The starting design is a 93-residue minibinder that rests its third and fifth helices against strands and loops of a bacterial enzyme, UDP-2-acetamido-3-amino-2,3-dideoxy-D-glucuronate N-acetyltransferase.

The target sequence, which may cover just one domain: MEDGVFCGPSMVFTNIYNPRAEIGKMDQVRPTLVKKGATLGANCTIVCGHTIGSYAFIGAGAVVTKDVPDYALMVGNPARQIGWMCTCGERLNAALQCVVCKRKYEKVNEGLCPLNT

The starting binder: NRYEREKREFVERMERIAEELEEREYAERIAESVRSDEVYREYFFELYLQKVRSGKSPEEATELLLRAAVRYAKKGLRGVAFYVNVGADFLNQ

The predicted pose of the binder on its target:
């Protein structure tokens, strides 16, 4: 896990795609990358082989089954995106601007990238 | 559809319960946010569904969630700090 990641209590990483696989096939394990600043909510589950984007927020109890874009706010089982989070911890509005700190973001691939002020 | 109907019922239930709580002003402010803010509503509803699926009644799950949210709102938490603490508190009840 990279710097600034917060892990809530009782969250789980799975690292085995096929639970009936023999132990000697651990080289088939798909690692999970949790990028800088991500917040993993209490009791969430991260299914193996996925990247949790920078400053993403995984809601409590969510089950992540796909890569999570940078800055995405995810909830549910299976997890779905319901919004975007600023680095400051507040939500972004529809214009991709933080309503509190006023930072702006632009869409890059499936995630966001901060704009220079 | 059933998901959207249950979500509307959850919102209405929260408003009704908020009128009954001792910390009514905080509770009603939270219930109003759940009604007016789609992201806030989706986050709270997904927490609620987890508790109902674990066997709590809709009434009990809604009250527990609202009480947890009031506790952290009174502490002045916002944004990620609010979501993290409410979620952790609620799911451990």
């Amino acid at each position: 896990m990279e710097d600034g990641v917060f892990c809530g209590p009782s969250m789980v990483f799975t690292n085995i795609y096929n639970p009936r696989a023999e132990i000697g096939k651990m080289d088939q394990v798909r690692p999970t990358l949790v990028k800088k600043g991500a917040t993993l909510g209490a009791n969430c589950t991260i299914v193996c082989g996925h990247t949790i984007g920078s400053y993403a927020f995984i809601g409590a109890g969510a089950v992540v089954t796909k890569d999570v874009p940078d800055y995405a706010l995810m909830v549910g089982n299976p997890a779905r995106q319901i919004g975007w989070m600023c680095t400051c911890g507040e939500r972004l509005n529809a214009a991709l601007q933080c309503v509190v700190c006023k930072r702006k973001y632009e869409k890059v691939n499936e995630g966001l990238c901060p704009l220079n002020t | 559809n059933r998901y959207e109907r249950e979500k509307r019922e959850f919102v209405e239930r929260m408003e009704r319960i908020a009128e009954e709580l001792e910390e009514r002003e905080y509770a009603e402010r939270i219930a109003e946010s759940v009604r007016s803010d789609e992201v806030y509503r989706e986050y709270f509803f997904e927490l609620y569904l987890q508790k109902v699926r674990s066997g709590k009644s809709p009434e009990e799950a809604t009250e527990l969630l609202l009480r947890a949210a009031v506790r952290y709102a009174k502490k002045g938490l916002r944004g990620v700090a609010f979501y993290v603490n409410v979620g952790a508190d609620f799911l451990n009840q």

From binder helix 3, Val39 and Tyr43 lie against a largely hydrophobic stretch of the target that includes Ile82, Val75 and Phe57, while Glu42 and Glu46 form salt bridges with target Arg80. From helix 5, Val80, Tyr83 and Val84 gather around target Phe57, and Leu91 reaches target Asn43 and Ala60. In the binder's loops, Asp37 pairs with target Arg91 and Arg78 with target Glu90.

Every structure here, and every gain, loss or lack of change, is computed rather than measured. Each mutant is made from, and compared with, the best design so far, called the template.

## Position 50

What does Gln50Arg do in the binder's third helix? Its predicted effect is neutral. Glutamine hydrogen-bonds to the backbone of target Ala60, whereas the longer arginine bonds to the backbones of target Asn43 and Gly61. Both rest against Gly61. One backbone partner seems about as useful as another, and even with new contacts elsewhere, the mutant does not replace the template.

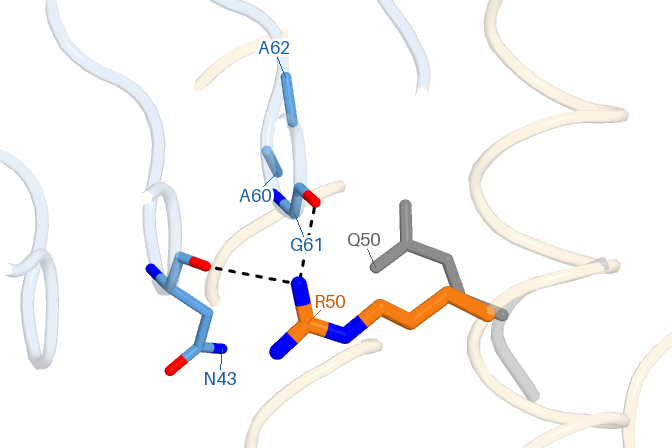
Gln50Arg is shown with the old side chain in gray, the new one in orange, and target Asn43, Ala60, Gly61 and Ala62 in blue. Only one of the repeated predictions is pictured each time, with dashes for its possible hydrogen bonds; a bond that most other predictions lack is treated as absent in the text.

## Position 47

Does it matter if Leu47Ile moves the branch point of a helix 3 side chain? The predicted effect is negligible. Leucine only grazes target Ala60, and isoleucine sits more fully against it, while binder Tyr83 loses touch with target Met85. These similar hydrophobic residues appear interchangeable here, and Leu47 stays.

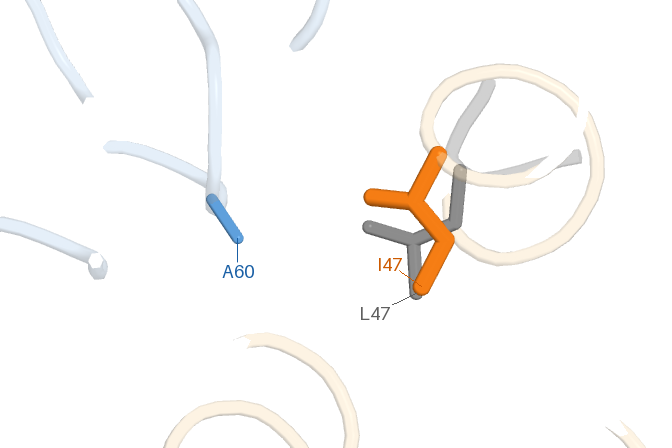
Leu47Ile is shown beside target Ala60.

## Positions 80 and 84

What happens when Val80Ala and Val84Ala shorten two side chains on helix 5? The predicted effect is strongly positive, and this mutant becomes the template.

Ala80 gives up target Thr39 but still meets Phe57, Met85 and Gly89, keeping its backbone hydrogen bond to Gly89. Ala84 gives up target Phe6 and stays on Phe57. Meanwhile, binder Leu47 settles against target Ala60, and binder Ala88 against target Pro9. Smaller side chains may let the helix seat more comfortably, and alanine also favors a helix more than valine does. Since the substitutions come together, neither can take the credit alone.

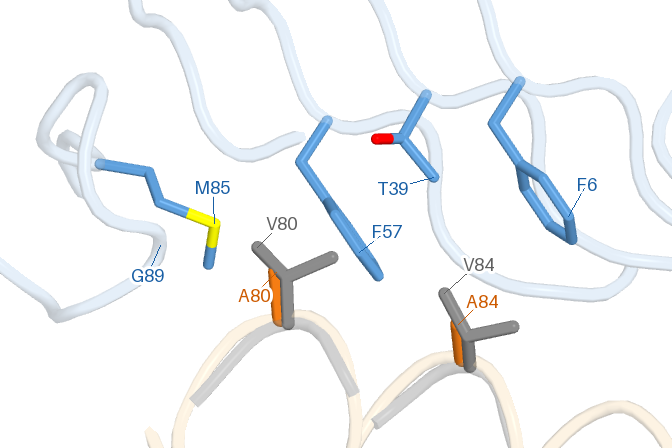
Val80Ala and Val84Ala are shown with target Phe6, Thr39, Phe57, Met85 and Gly89.

## Positions 43 and 46

How does helix 3 take Tyr43Ile together with Glu46Gln? The pair has a negative predicted effect and is set aside. Tyr43 spans target Phe57, Gly59 and Val75, whereas isoleucine meets Leu73 instead. Gln46 stays against target Val75 and Gly76 but, being uncharged, loses the salt bridge to Arg80. The cost could lie in the missing aromatic surface, the missing charge pair, or both.

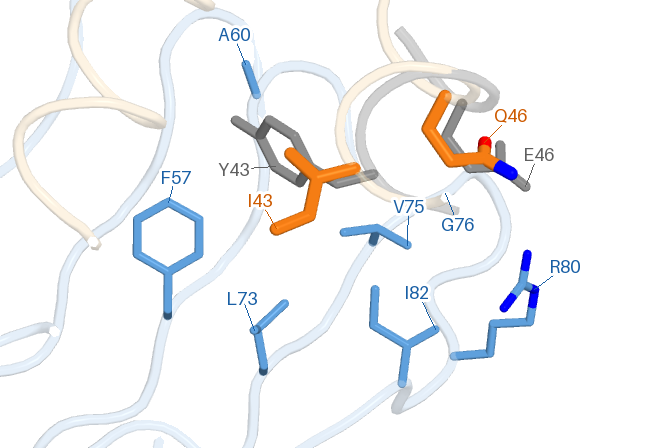
Tyr43Ile and Glu46Gln are shown among target residues including Phe57, Leu73, Val75, Gly76 and Arg80.

## Position 3

What follows from Tyr3Arg, over on helix 1? The predicted effect is neutral, so the template keeps tyrosine. A hydrogen bond to target Arg80 gives way to a positive charge close to that same arginine, and binder Leu47 slips off target Ala60. This looks unfavorable, but a flexible side chain with access to water may soften the repulsion.

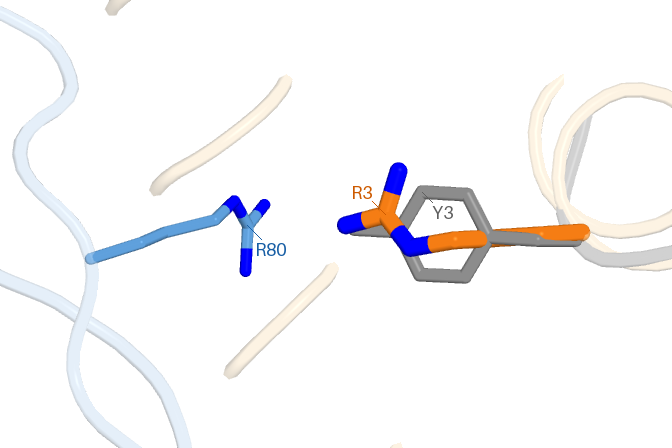
Tyr3Arg is shown next to target Arg80.

## Position 80

How does the design respond when Ala80Tyr puts an aromatic ring on helix 5? The predicted effect is strongly negative, and Ala80 remains. Tyrosine keeps the backbone bond to target Gly89 and the contact with Phe57, and it reaches Thr39. However, both this position and binder Tyr83 lose target Met85. The rigid ring plausibly fits poorly where the two backbones approach so closely.

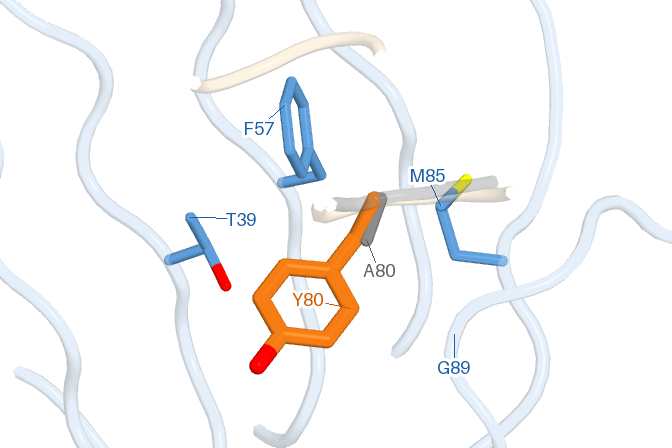
Ala80Tyr is shown with target Thr39, Phe57, Met85 and Gly89.

## Position 83

And if Tyr83Ile exchanges a ring for a branched chain one turn along the helix? This substitution has a large negative predicted effect and is not kept. Tyr83 lies against target Phe57, Met85 and Arg91 and hydrogen-bonds to Arg91. Isoleucine retains only Phe57, with which binder Tyr43 now loses contact. Tyrosine probably suits this site because it offers both a broad face for hydrophobic neighbors and a polar tip for the arginine.

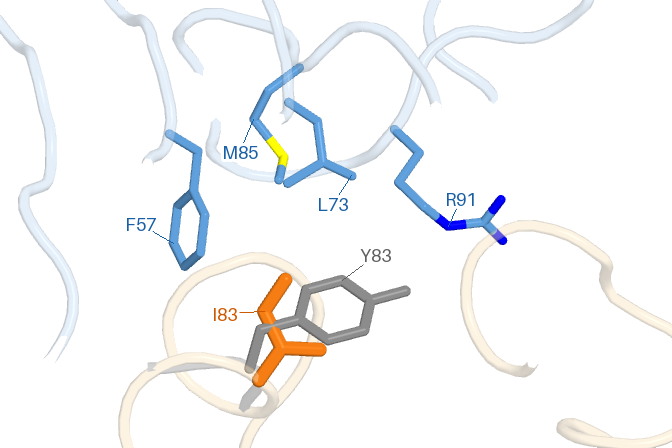
Tyr83Ile is shown with target Phe57, Leu73, Met85 and Arg91.

## Position 81

What comes of Ala81Arg, also on helix 5? The predicted effect is positive, and Arg81 joins the template. Neither alanine nor arginine makes a lasting contact with the target, so the interface contacts do not explain the gain. An influence on the binder's own fold or overall charge is possible.

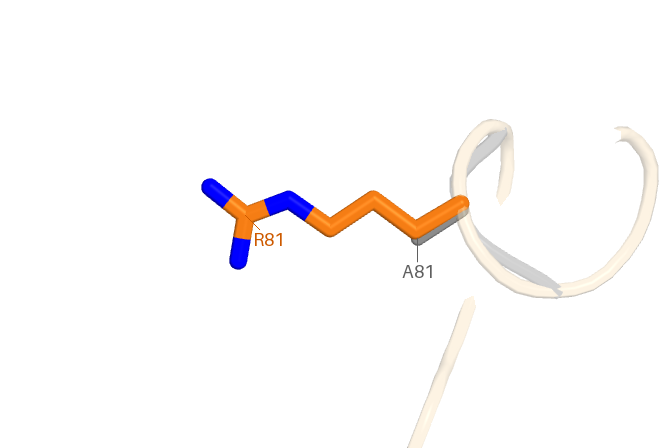
Ala81Arg is shown with no target residue near enough to draw.

## Position 91

How does Leu91Tyr fare near the end of helix 5? Its predicted effect is negative, leaving Leu91 in place. Leucine touches both Asn43 and Ala60 on the target, while tyrosine touches only Asn43. The larger ring may be harder to accommodate beside these target loops than an aliphatic side chain.

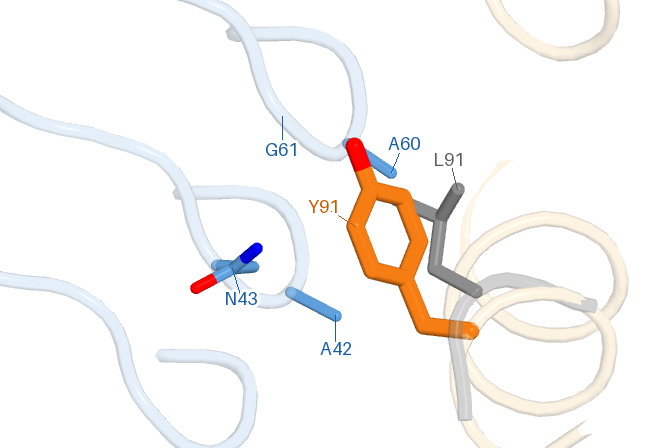
Leu91Tyr is shown with target Ala42, Asn43, Ala60 and Gly61.

## Positions 39 and 46

What if Val39Glu and Glu46Trp are combined on helix 3? Together they have a strongly negative predicted effect, and neither is carried forward.

Glu39 keeps valine's contacts with target Ile82 and Arg91, adding Leu73 and a salt bridge to Arg91. Trp46 spreads over target Gly61, Ala62, Val75, Gly76 and Asn77 and bonds to the Ala60 backbone, but the salt bridge from position 46 to target Arg80 is gone. A wider footprint need not mean a better design. Placing a charge among hydrophobic residues, or losing the Arg80 pairing, may outweigh the additions, though this mutant cannot separate the two.

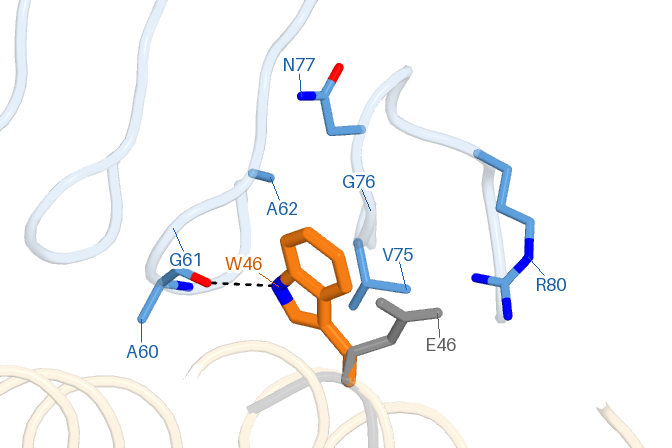
Glu46Trp is shown among target residues including Ala60, Val75, Gly76, Asn77 and Arg80.

## Position 80 again

What does Ala80Leu do on helix 5? The predicted effect is neutral, and the template retains alanine. Like tyrosine, leucine reaches target Thr39, and binder Tyr83 again loses target Met85. Unlike tyrosine, leucine keeps its own contact with Met85. Position 80 therefore seems to accept more than a tiny side chain, provided the shape is suitable.

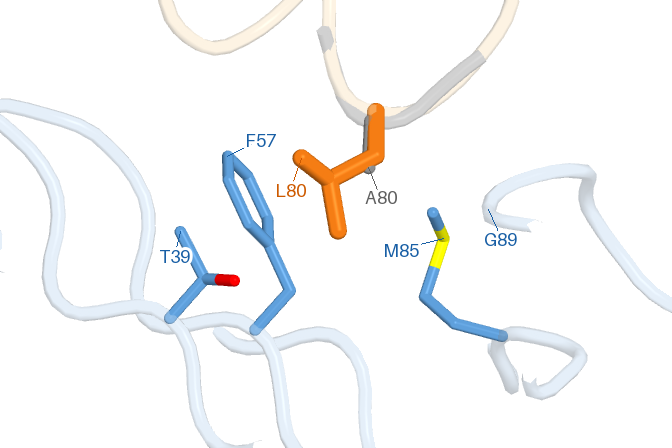
Ala80Leu is shown with target Thr39, Phe57, Met85 and Gly89.

## Position 47 again

How does Leu47Lys on helix 3 compare with the template? The predicted effect is strongly negative, so leucine stays. Leu47 rests on target Ala60, but the mutant cannot be placed reliably on the target, and its contacts are unknown. Since isoleucine is tolerated, a reasonable inference is that this spot needs a nonpolar side chain and offers little to compensate a charge.

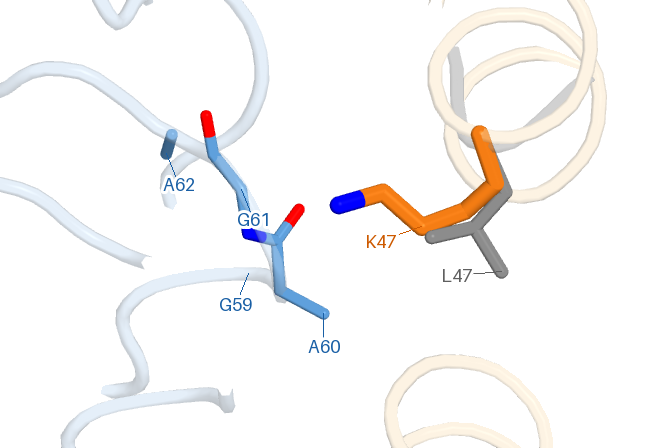
Leu47Lys is laid onto the template's pose beside target Gly59, Ala60, Gly61 and Ala62.

## Position 91 again

Does shortening a helix 5 side chain through Leu91Val make a difference? The predicted effect is essentially nil, and the template is unchanged. Valine keeps target Asn43 and loses Ala60, just as tyrosine does, while binder Ala88 parts from target Pro9. Losing Ala60 is thus unlikely to explain the tyrosine result by itself, and the ring's bulk is the likelier cause.

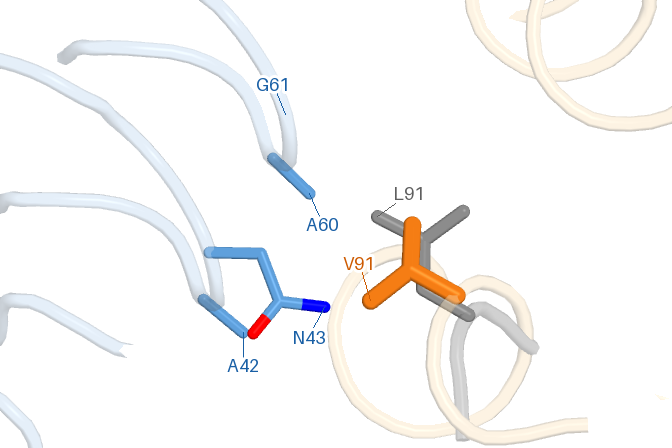
Leu91Val is shown with target Ala42, Asn43, Ala60 and Gly61.

## Positions 39 and 84

What results from pairing Val39Lys on helix 3 with Ala84Met on helix 5? A large negative effect is predicted, and both are dropped. In the template, Val39 meets target Ile82 and Arg91, and Ala84 meets target Phe57. The mutant has no dependable modelled arrangement to compare with this. Lysine might repel Arg91 and methionine might crowd Phe57, but both ideas are conjecture.

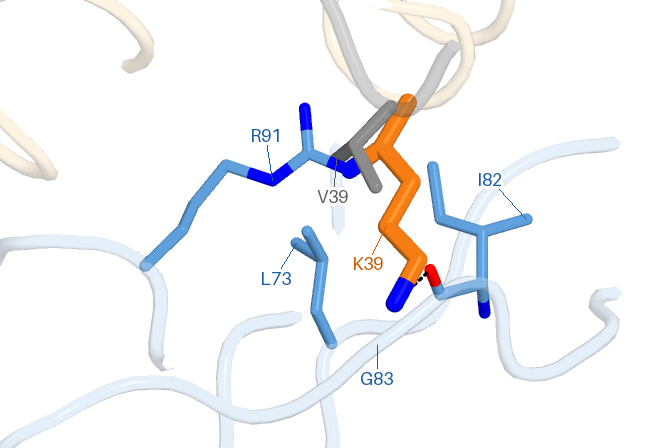
Val39Lys is shown with target Leu73, Ile82, Gly83 and Arg91.

## Position 83 again

What happens when Tyr83Asp brings an acid to helix 5? The predicted effect is negative, and Tyr83 is retained. Aspartate still touches target Phe57 and forms a salt bridge with Arg91, which binder Tyr40 now also contacts, but it does not reach target Met85. The charge pair apparently cannot make up for the ring's broad packing.

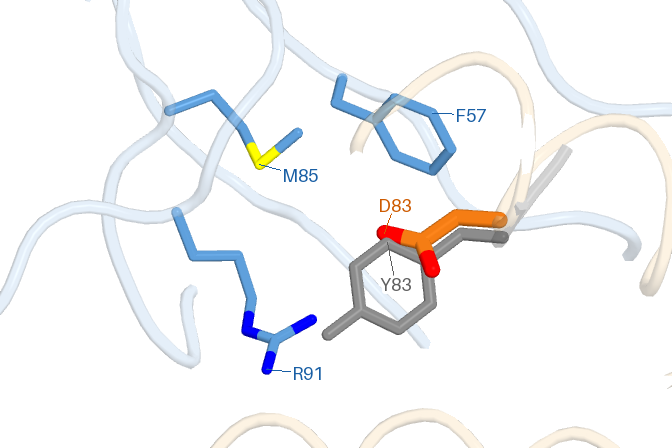
Tyr83Asp is shown with target Phe57, Met85 and Arg91.

## Position 39

How does Val39Asp behave as the sole substitution on helix 3? Its predicted effect is strongly negative, so valine stays. Aspartate touches the same target residues, Ile82 and Arg91, without forming a salt bridge, and binder Tyr83 gains target Leu73. With the neighbors of position 39 unchanged, chemistry is the likely explanation: a carboxylate pays to shed water beside Ile82, where valine packs readily.

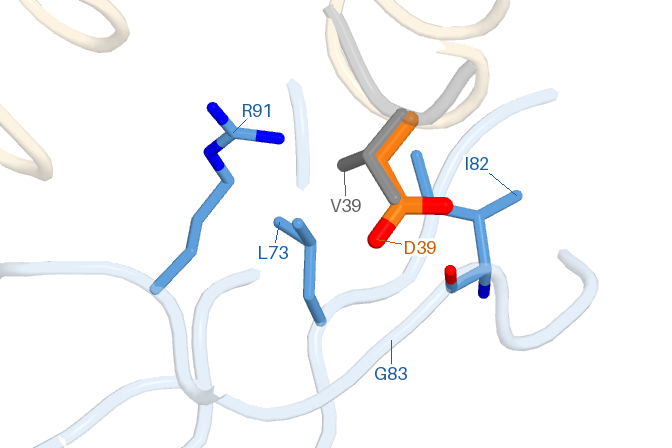
Val39Asp is shown with target Leu73, Ile82, Gly83 and Arg91.

## Position 3 again

What does Tyr3Arg on helix 1 do now that the template carries Arg81? Once more the predicted effect is neutral, and tyrosine is kept. The hydrogen bond to target Arg80 is again replaced by like charges near each other. The repeat suggests that this bond contributes little.

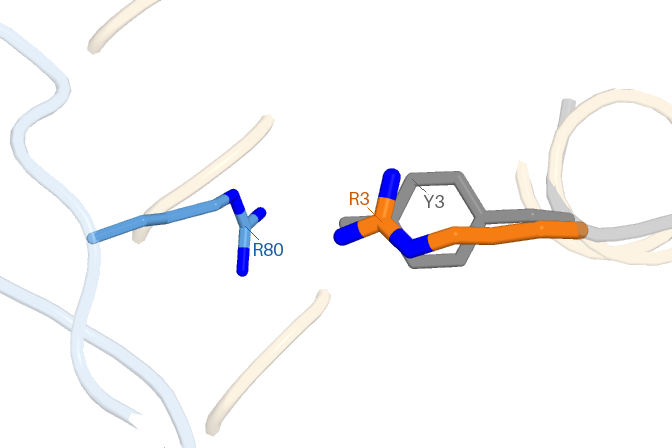
Tyr3Arg is shown beside target Arg80.

## Position 40

What does Tyr40Leu bring to helix 3? The predicted effect is positive, making this mutant the template. Tyrosine and leucine alike only brush target Arg91. The contacts change elsewhere: binder Tyr43 comes against target Gly59 and hydrogen-bonds to the Ala60 backbone, while binder Ala88 leaves target Pro9. Leucine may act indirectly, letting Tyr43, one turn away, settle into a better position.

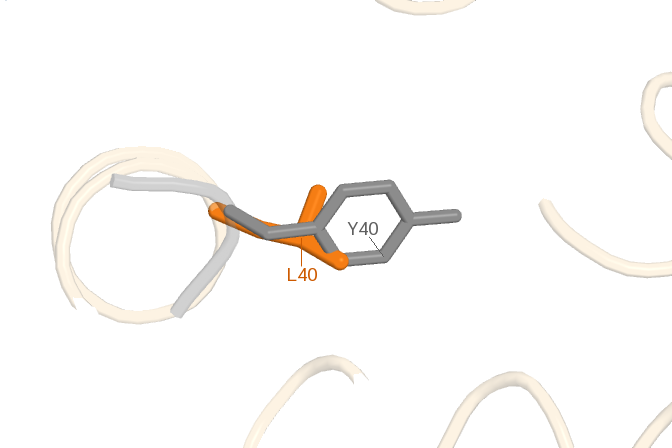
Tyr40Leu is shown with no target residue close enough to draw.

## Positions 84 and 91

How do Ala84Ser and Leu91Asp, two polar substitutions on helix 5, work out together? Their predicted effect is negative, and the template stands. Serine stays against target Phe57. Aspartate keeps target Asn43 and adds a hydrogen bond to it, but loses Ala60. Because valine loses Ala60 without penalty, the cost more likely comes from partly burying polar groups, at either position or both.

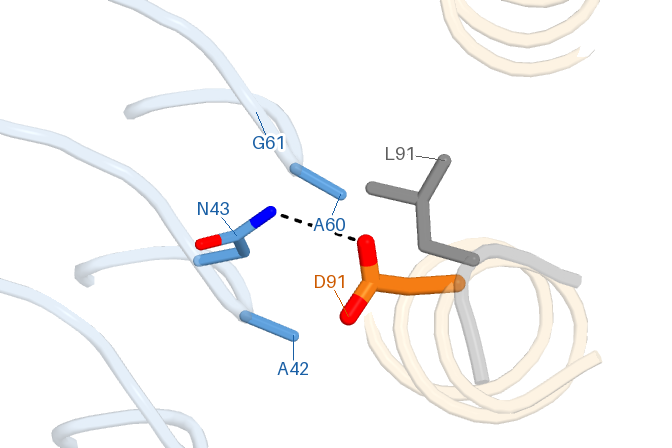
Leu91Asp is shown with target Ala42, Asn43, Ala60 and Gly61.

## The resulting design

The best design of the series carries Tyr40Leu, Val80Ala, Ala81Arg and Val84Ala. It ranks far above the start, and its interface is predicted with confidence.

Its sequence: NRYEREKREFVERMERIAEELEEREYAERIAESVRSDEVLREYFFELYLQKVRSGKSPEEATELLLRAAVRYAKKGLRGARFYANVGADFLNQ

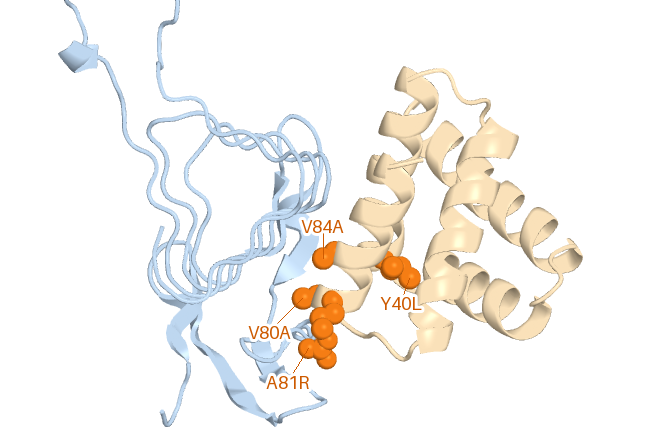
The whole final complex is shown with the target in pale blue, the binder in pale orange, and the side chains that differ from the start as orange spheres.

## What the predictions favor

On helix 5, the predictions favor close packing around target Phe57 and Met85. Binder position 83 does best with tyrosine, which covers both and hydrogen-bonds to target Arg91. Alanines at binder positions 80 and 84 are favored as a pair, with leucine also tolerated at 80, where the backbone bonds to target Gly89. Binder position 91 suits an aliphatic residue such as leucine or valine.

On helix 3, they favor valine at 39 against target Ile82, and leucine or isoleucine at 47 against target Ala60. Binder Tyr43 over target Val75 and binder Glu46 paired with target Arg80 look worth keeping, although neither is changed alone. Leu40 and Arg81 each help the binder while making little or no direct contact, and positions 3 and 50 accept arginine without benefit.

The predictions disfavor aspartate at binder position 39, and probably other charges there, along with lysine at 47, tyrosine at 80 or 91, and loss of the ring at 83. An added salt bridge or hydrogen bond is no assurance of a gain when it displaces a side chain that already fits the target's hydrophobic surface.